# Sequence changes at the interface of a minibinder for a fibrillin-domain protein

## The target and its site

The target was a plastid lipid-associated protein/fibrillin conserved domain-containing protein from unclassified *Synechococcus*; the sequence used may be one domain of it. The binder was a minibinder of 72 residues. Structures and outcomes alike were computed, with the effect of each sequence change inferred from a model's predictions and never measured. Whether any of these designs really binds is unknown.

Target sequence: MNQTEQLIELLRKNPKSNLIASLIQEVESCSQVNLDSDADLLKGVWELRWSSSTQPWLKQASWLENIQVLDPQQKKGMNLLRVNGPIGSLAMIAVEAELSVNRDNKVGVQFKKGGWIGPSTNNGWRPKLMKSINQSFPAWLDITAINKTLRICRGNAGTCFALIKRQDLAVTDWIPASPQNVAE

Starting binder sequence: DDQDLLDEFFAMVLESLERSGKSPEVRRSFRRRFREFRRDNPDMTFGRFIAQILNGQYDLDPEQVERLKFDD

A model of the two together, with the target as the first chain:
Amino acid sequence: MNQTEQLIELLRKNPKSNLIASLIQEVESCSQVNLDSDADLLKGVWELRWSSSTQPWLKQASWLENIQVLDPQQKKGMNLLRVNGPIGSLAMIAVEAELSVNRDNKVGVQFKKGGWIGPSTNNGWRPKLMKSINQSFPAWLDITAINKTLRICRGNAGTCFALIKRQDLAVTDWIPASPQNVAE
Amino acid sequence: DDQDLLDEFFAMVLESLERSGKSPEVRRSFRRRFREFRRDNPDMTFGRFIAQILNGQYDLDPEQVERLKFDD
């Protein structure tokens, strides 16, 4: 099992392991990210599993998940802090963002709206309240390693984030697909 | 205002826990944690709460967090 597979297993099963930081450095040192060819790997629902930061929100309670939904083809993203469970049953904080994928392996992020989304009603409708966000500074993530399952990135100040792609969640649950009605 | 929006969010979390069938013990534990959070953070606004979540996902500078503005 290679270092990337070892890291993925730890992130899934034991994200508090003190081996993760060194494995991340090894994976980064061997990675060749090229977002010109790798941008499709960004698409997905990503869960934050590990961070080099000590901030409380990065080590939030087991009933909350930190999620990034990315759809680079539509240049859209969504950040979620949600209660564990089925997508439609649980409340969350949501931030809608516009994405820009750059040739220097950065993903620029412009936050557009933020608010809360409530649990689904019996007919599938979800109550929500969203406010416009005024962001007067650049925000970005440097993508330092990526494959179909794992994403490692670093923020503006170098804080490291390790994320796992959620197979049980679909991008279209949060970001509507392009207007193509092929299913008729 | 913004404090009301944060309280509304936590009320929706309680409803979500009940609708998903979480035990009474889990729901009581969340109510206690919510009350303690509000006691310890009496001035927390919804915007500042969102900004802290974004900081946790994007490594924003604390001064950048304060420059995020939320409008109607």

The site lay mostly across the target's β-strands. It offered a hydrophobic surface that included Leu81, Met92, Ile93, Val95, Phe111, Trp116 and Leu129. Polar groups were set among and beside these residues, notably Asn66, Asn79, Lys131 and Asn134. Loops at the edge contributed Trp63, Leu90, Ala91 and Phe137. The binder covered this surface with helices 1 and 3, while a short strand near its C-terminus ran beside target residues 132 to 134. The starting binder was the first working design, and each mutant below was compared with the working design of its moment.

## The C-terminal strand and the Trp116 patch

The first mutant carried Asp71Glu, a swap in the binder's short strand. It was expected to leave the complex with the target essentially unchanged. Asp71 had shared a backbone-to-backbone hydrogen bond with target Ser132, and Glu71 kept it. The swap preserved the negative charge and added only length, which probably mattered little where the recorded contact ran through the backbone. Asp71 was retained.

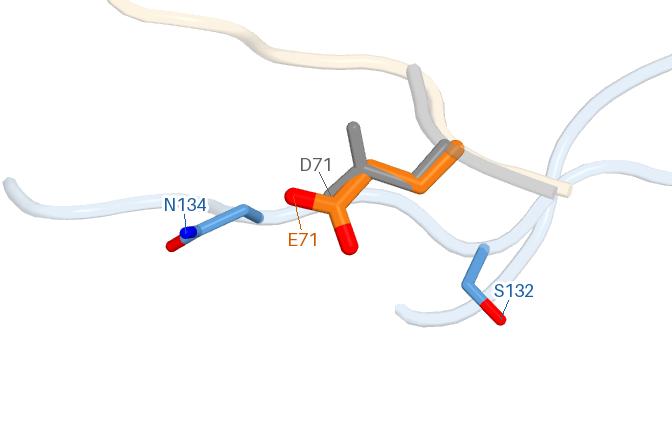
Close-up of Asp71Glu in the binder, with the old side chain in gray, the new one in orange and target residues Ser132 and Asn134 in blue. Dashes in these pictures mark polar contacts in a single prediction; a bond that most other predictions lack is treated as absent in the text.

The next mutant combined Leu5Asp/Arg19Gln/Phe46Leu, with the first two swaps in helix 1 and the third in helix 3. The triple variant was predicted to leave the binder far better able to bind the target, and all three swaps were carried into the working design. Leu5 had rested against target Leu129. Asp5 kept that contact, formed a salt bridge with Lys131 and made a hydrogen bond from its own backbone to Trp116. Arg19 had lain against Pro119 and bonded to the backbone of Ser120, whereas Gln19 had no lasting contact with the target. Phe46 had covered Ile93, Gly115 and Trp116; the smaller Leu46 touched only Trp116. The new charge pairing with Lys131 is a plausible source of the gain, but the swaps were made together and their shares cannot be separated.

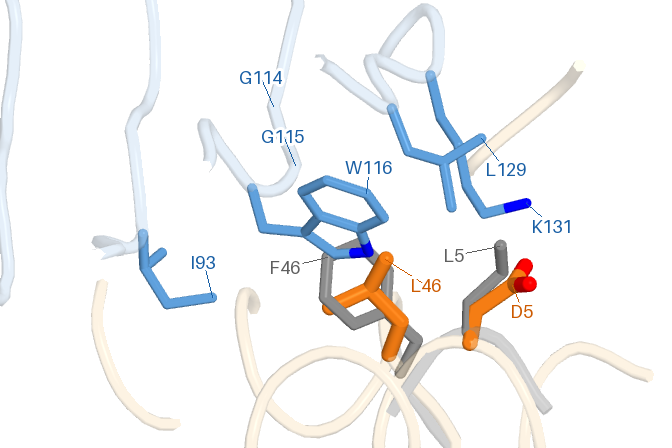
Close-up of Leu5Asp and Phe46Leu in the binder, with target residues Ile93, Gly114, Gly115, Trp116, Leu129 and Lys131.

## Helices 1 and 3 against the sheet

Leu54Phe/Gln57Glu/Lys69Gln changed two positions in helix 3 and one in the terminal strand. The affinity predicted for this mutant trailed that of the working design by a wide margin, and none of the swaps was kept. Phe54 still covered Val95 and Phe111, as Leu54 had, and also reached Asn79. Gln57 had hydrogen-bonded to target Asn66 and Asn79; Glu57 left both and bonded to Asn156 instead. Lys69 had paired through its backbone with Asn134, a contact missing with Gln69. The loss of these polar contacts may have contributed, though the result belongs to the trio and not to any one swap.

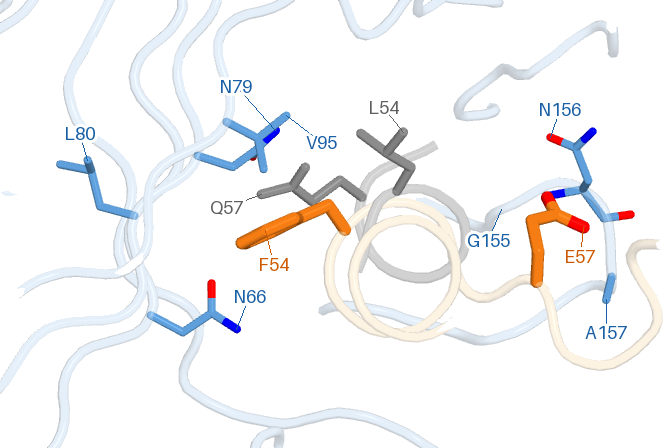
Close-up of Leu54Phe and Gln57Glu, with the old binder laid onto the new pose and target residues Asn66, Asn79, Leu80, Val95, Gly155, Asn156 and Ala157 drawn.

For Phe9Trp, a swap in the middle of helix 1, the predicted binding call was weakened relative to the working design. Phe9 had sat among target residues Ala91, Met92, Ile93 and Trp116. Trp9 kept all of these neighbors except Ala91. Both side chains are aromatic, so the larger size of tryptophan is the likelier difficulty, perhaps because it fitted this pocket less comfortably. Phe9 stayed in place.

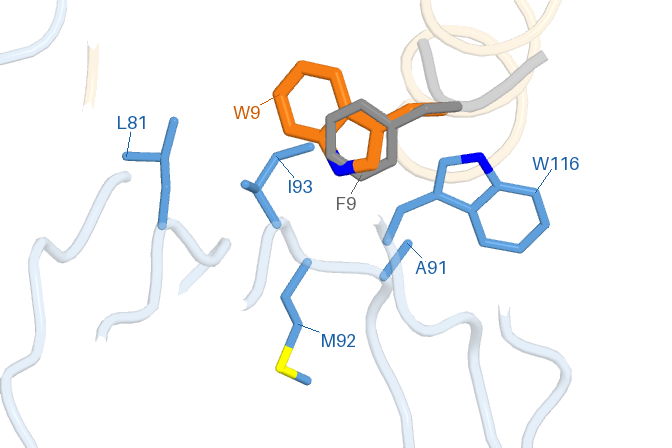
Close-up of Phe9Trp in the binder, with target residues Leu81, Ala91, Met92, Ile93 and Trp116.

Leu46Ile, at the start of helix 3, was expected to weaken the complex with the target. Leu46 had touched Trp116; Ile46 touched Trp116 and Lys131. At the same time, the salt bridge between binder Asp5 and target Lys131 disappeared. Leucine and isoleucine are equally hydrophobic in broad terms, so the lost charge pairing is a reasonable, unproven explanation. The working design kept Leu46.

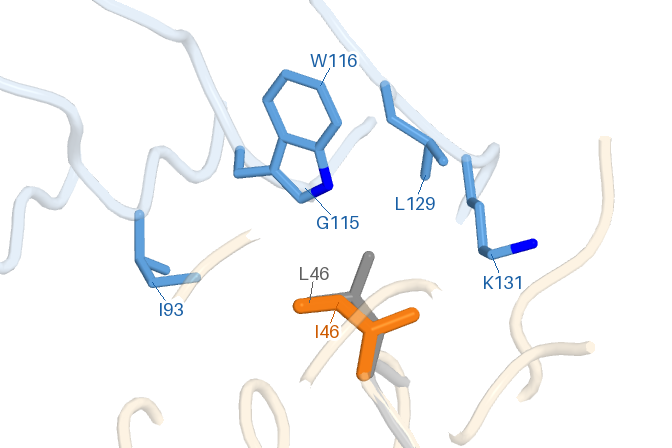
Close-up of Leu46Ile in the binder, with target residues Ile93, Gly115, Trp116, Leu129 and Lys131.

Farther along helix 3, the Ile53Phe variant was predicted to leave the binder about as able to bind the target as before. Ile53 had lain against Trp57 and Leu81. The larger Phe53 spread over Asn66, Asn79, Leu80, Leu81 and Ile93, but binder Ser29 lost its contacts with Trp63 and Arg33 came away from Trp57. Local gains and distant losses may have offset one another. Ile53 was retained.

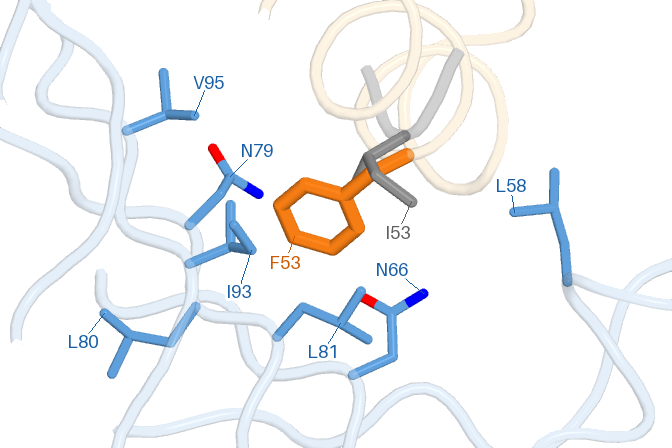
Close-up of Ile53Phe in the binder, with target residues Leu58, Asn66, Asn79, Leu80, Leu81, Ile93 and Val95.

The neighboring swap, Leu54Val, was then tried alone. Its predicted affinity fell far short of the working design's, and Leu54 remained. Both side chains touched target Val95 and Phe111, so the list of contacts does not explain the drop. Valine is smaller than leucine and may have filled this hydrophobic spot less completely.

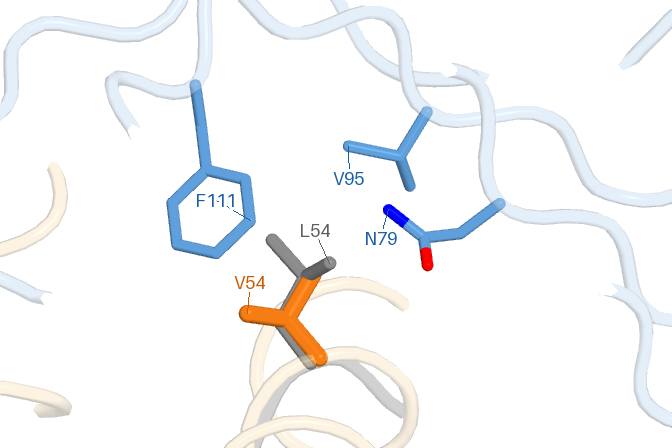
Close-up of Leu54Val in the binder, with target residues Asn79, Val95 and Phe111.

## The Phe137 loop and the Asn66/Asn79 pair

Gln64Ile was a swap in helix 4, which faced the target's Phe137 loop. The predicted binding call was strongly weakened relative to the working design, so Gln64 was kept. Gln64 had leaned on Phe137, and Ile64 did the same. Elsewhere, binder Leu17 lost Leu90 and Ser29 lost Trp63, while Met12, Ser16 and Ile50 gained contacts. These mixed shifts do not account for so large an effect. Replacing a polar side chain with a hydrophobic one may have been unfavorable here, but the contacts do not show how.

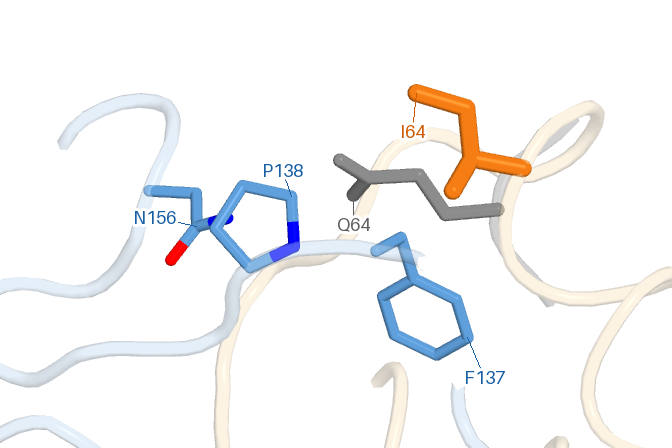
Close-up of Gln64Ile in the binder, with target residues Phe137, Pro138 and Asn156.

Leu60Ile, in the loop before helix 4, was also expected to weaken the complex with the target. Leu60 had rested on Phe137 alone. Ile60 kept that contact and added Phe111 and Ala139. Against this, binder Lys22 lost its hydrogen bonds to Asn84, and Arg67 lost its bond to Ser136. The missing polar contacts may have outweighed the added hydrophobic ones. Leu60 was retained.

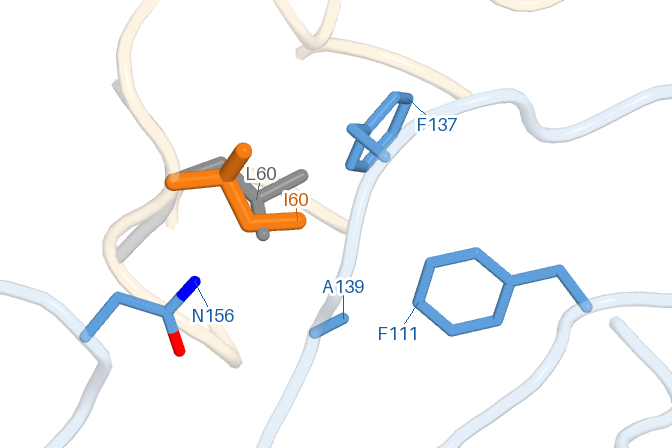
Close-up of Leu60Ile in the binder, with target residues Phe111, Phe137, Ala139 and Asn156.

Gln57Asp returned to helix 3, opposite the target's asparagine pair. This variant was predicted to leave the binder better able to bind the target, and Asp57 entered the working design. Gln57 had both hydrogen-bonded to and lain against Asn66 and Asn79; Asp57 kept the hydrogen bonds without the broader packing. Ser29 lost Trp63, and Tyr58 lost a backbone pairing with Asn156. A compact, charged side chain appeared well suited to these polar amides. Glu57, one carbon longer, had turned to Asn156 in the earlier triple mutant.

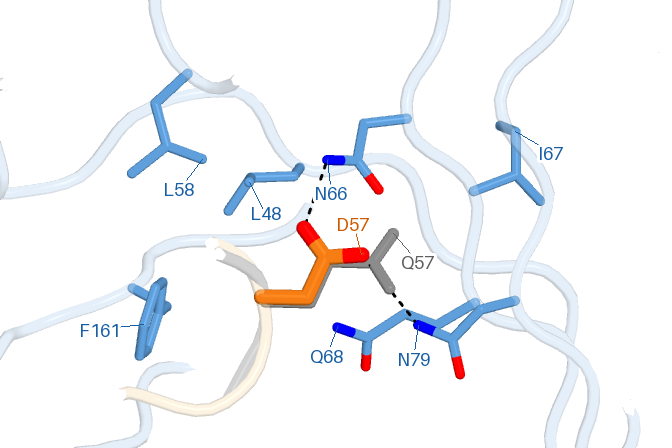
Close-up of Gln57Asp in the binder, with target residues Leu48, Leu58, Asn66, Ile67, Gln68, Asn79 and Phe161.

## Returning to the helices, the loop and the strand

Asp2Leu/Leu54Met/Gln64Asp touched helix 1, helix 3 and helix 4 at once. The affinity predicted for the mutant trailed that of the working design, which was left as it was. Asp2 had formed a salt bridge with Lys131; Leu2 made only fleeting contact with it. Met54 kept Val95 and Phe111 and added Ile133, while Asp64 stayed against Phe137. Leucine cannot pair with a lysine's charge, so Asp2Leu is a plausible contributor, but the three effects were not isolated.

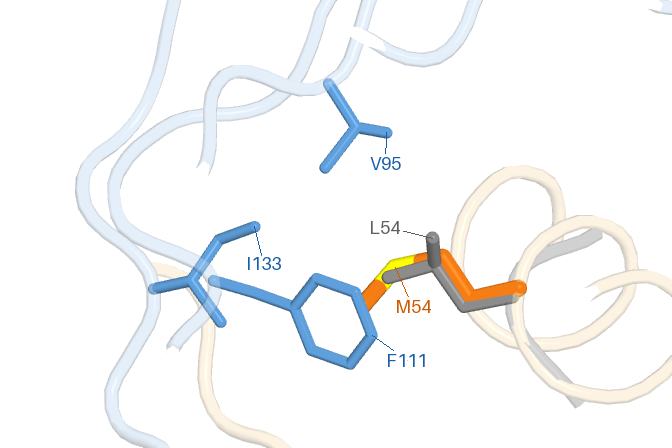
Close-up of Leu54Met in the binder, with target residues Val95, Phe111 and Ile133.

At position 9 of helix 1, Phe9Val again drew a predicted binding call that was weakened relative to the working design. Phe9 had touched Ala91, Met92, Ile93 and Trp116, whereas Val9 retained only Trp116. Nearby helix 1 residues shifted, with Val13 reaching Met92. The smaller, non-aromatic side chain probably left part of the hydrophobic pocket uncovered. Phe9 was kept.

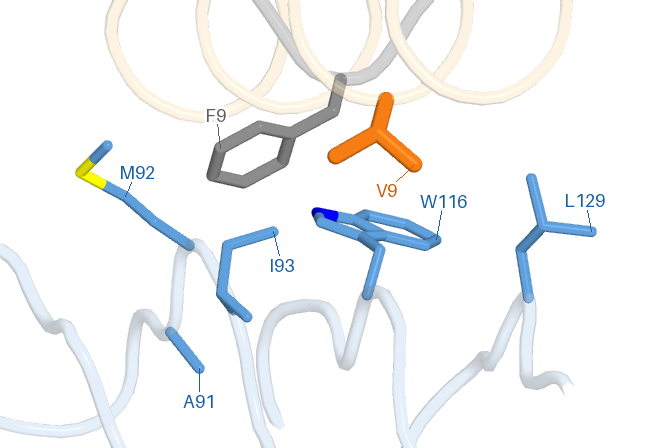
Close-up of Phe9Val in the binder, with target residues Ala91, Met92, Ile93, Trp116 and Leu129.

Leu68Ala, in the loop leading to the terminal strand, was expected to weaken the complex with the target severely. Leu68 had lain against Gln135 and Phe137. Ala68 made only marginal contact with Asn134 and Phe137. Binder Leu60 and Val65 gained neighbors around the loop, evidently without compensating in the prediction. The loss of hydrophobic bulk beside Phe137 offers a simple explanation. Leu68 stayed.

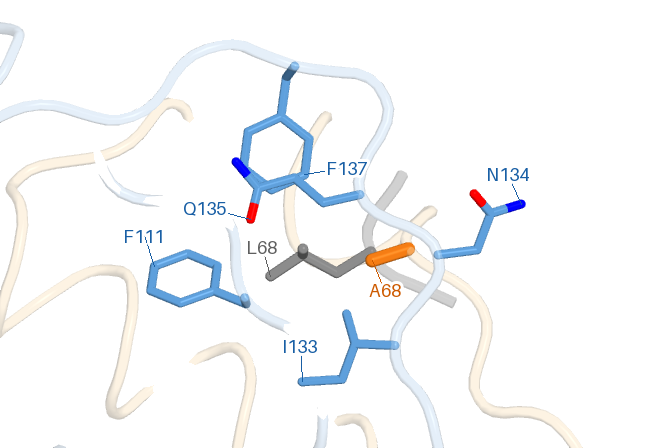
Close-up of Leu68Ala in the binder, with target residues Phe111, Ile133, Asn134, Gln135 and Phe137.

Lys69Glu lay next door, in the terminal strand. The variant was predicted to leave the binder better able to bind the target, and Glu69 was carried forward. Lys69 had paired with Asn134 through the backbone. Glu69 kept that pairing and added a further hydrogen bond to Asn134, which may underlie the gain. Helix 1 also shifted, with Leu17 moving from Val83 to Trp63.

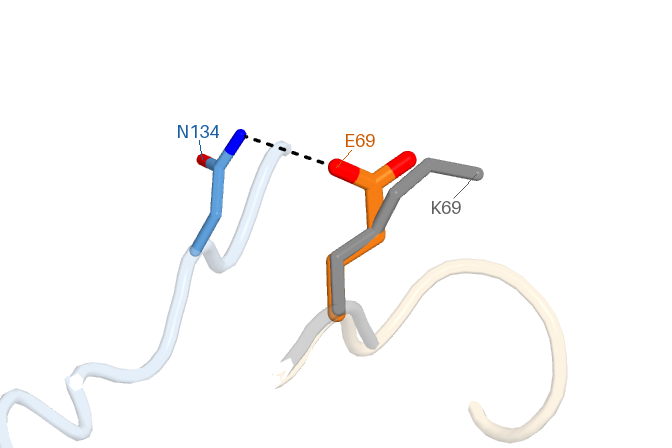
Close-up of Lys69Glu in the binder, with target residue Asn134.

Gly56Ala added a methyl group in helix 3. Its predicted affinity roughly equaled that of the working design, and Gly56 was retained. Gly56 had only grazed target Phe161, while Ala56 rested against the target's Pro56. So small a change at the edge of the interface apparently carried little weight.

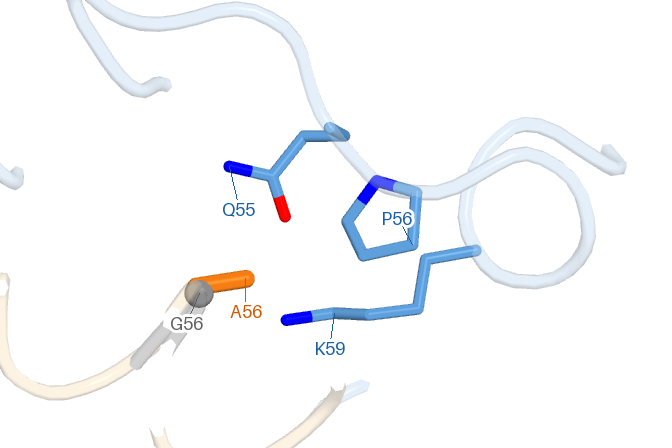
Close-up of Gly56Ala in the binder, with target residues Gln55, Pro56 and Lys59.

## The complete interface

The best design overall was the working design that carried Leu5Asp, Arg19Gln, Phe46Leu, Gln57Asp and Lys69Glu. It was predicted to bind far better than the starting binder, and its modeled interface was confident.

Final binder sequence: DDQDDLDEFFAMVLESLEQSGKSPEVRRSFRRRFREFRRDNPDMTLGRFIAQILNGDYDLDPEQVERLEFDD

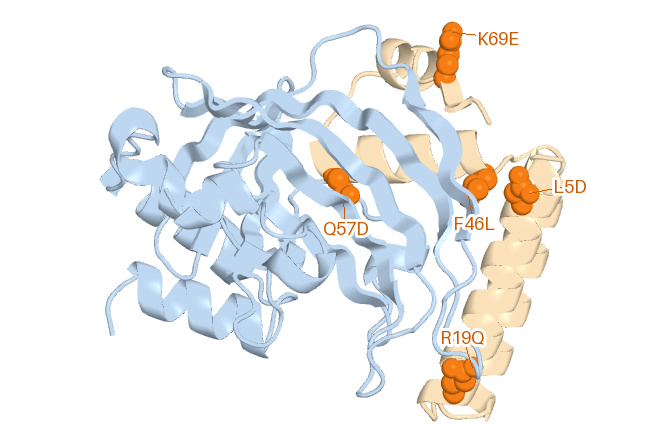
The whole final complex, with the target in pale blue, the binder in pale orange and the side chains that differ from the start shown as orange spheres.

## What this target wants from a binder

The predictions favored a hydrophobic core with closely matched shapes. Position 9 favored phenylalanine, since both the larger tryptophan and the smaller valine scored worse. Position 54 favored leucine: valine alone was much worse, while phenylalanine and methionine appeared only in losing combinations. Leucine was also preferred to isoleucine at positions 46 and 60, and to alanine at 68, beside Phe137. Position 53 tolerated either isoleucine or phenylalanine.

Around that core, the predictions favored acidic or polar side chains facing the target's polar groups. Asp2, Asp5 and Asp72 all paired with Lys131 in the final model, although Asp5 arrived with other swaps and Asp2 was replaced only within a trio. Asp57 suited Asn66 and Asn79, and Glu69 suited Asn134. Gln64 was better left polar than made into isoleucine.

The changes to avoid were those that trimmed the hydrophobic side chains at positions 9, 54 and 68, or that cost the contacts with Lys131 and the asparagines. More contacts did not guarantee a better prediction, as Leu60Ile showed.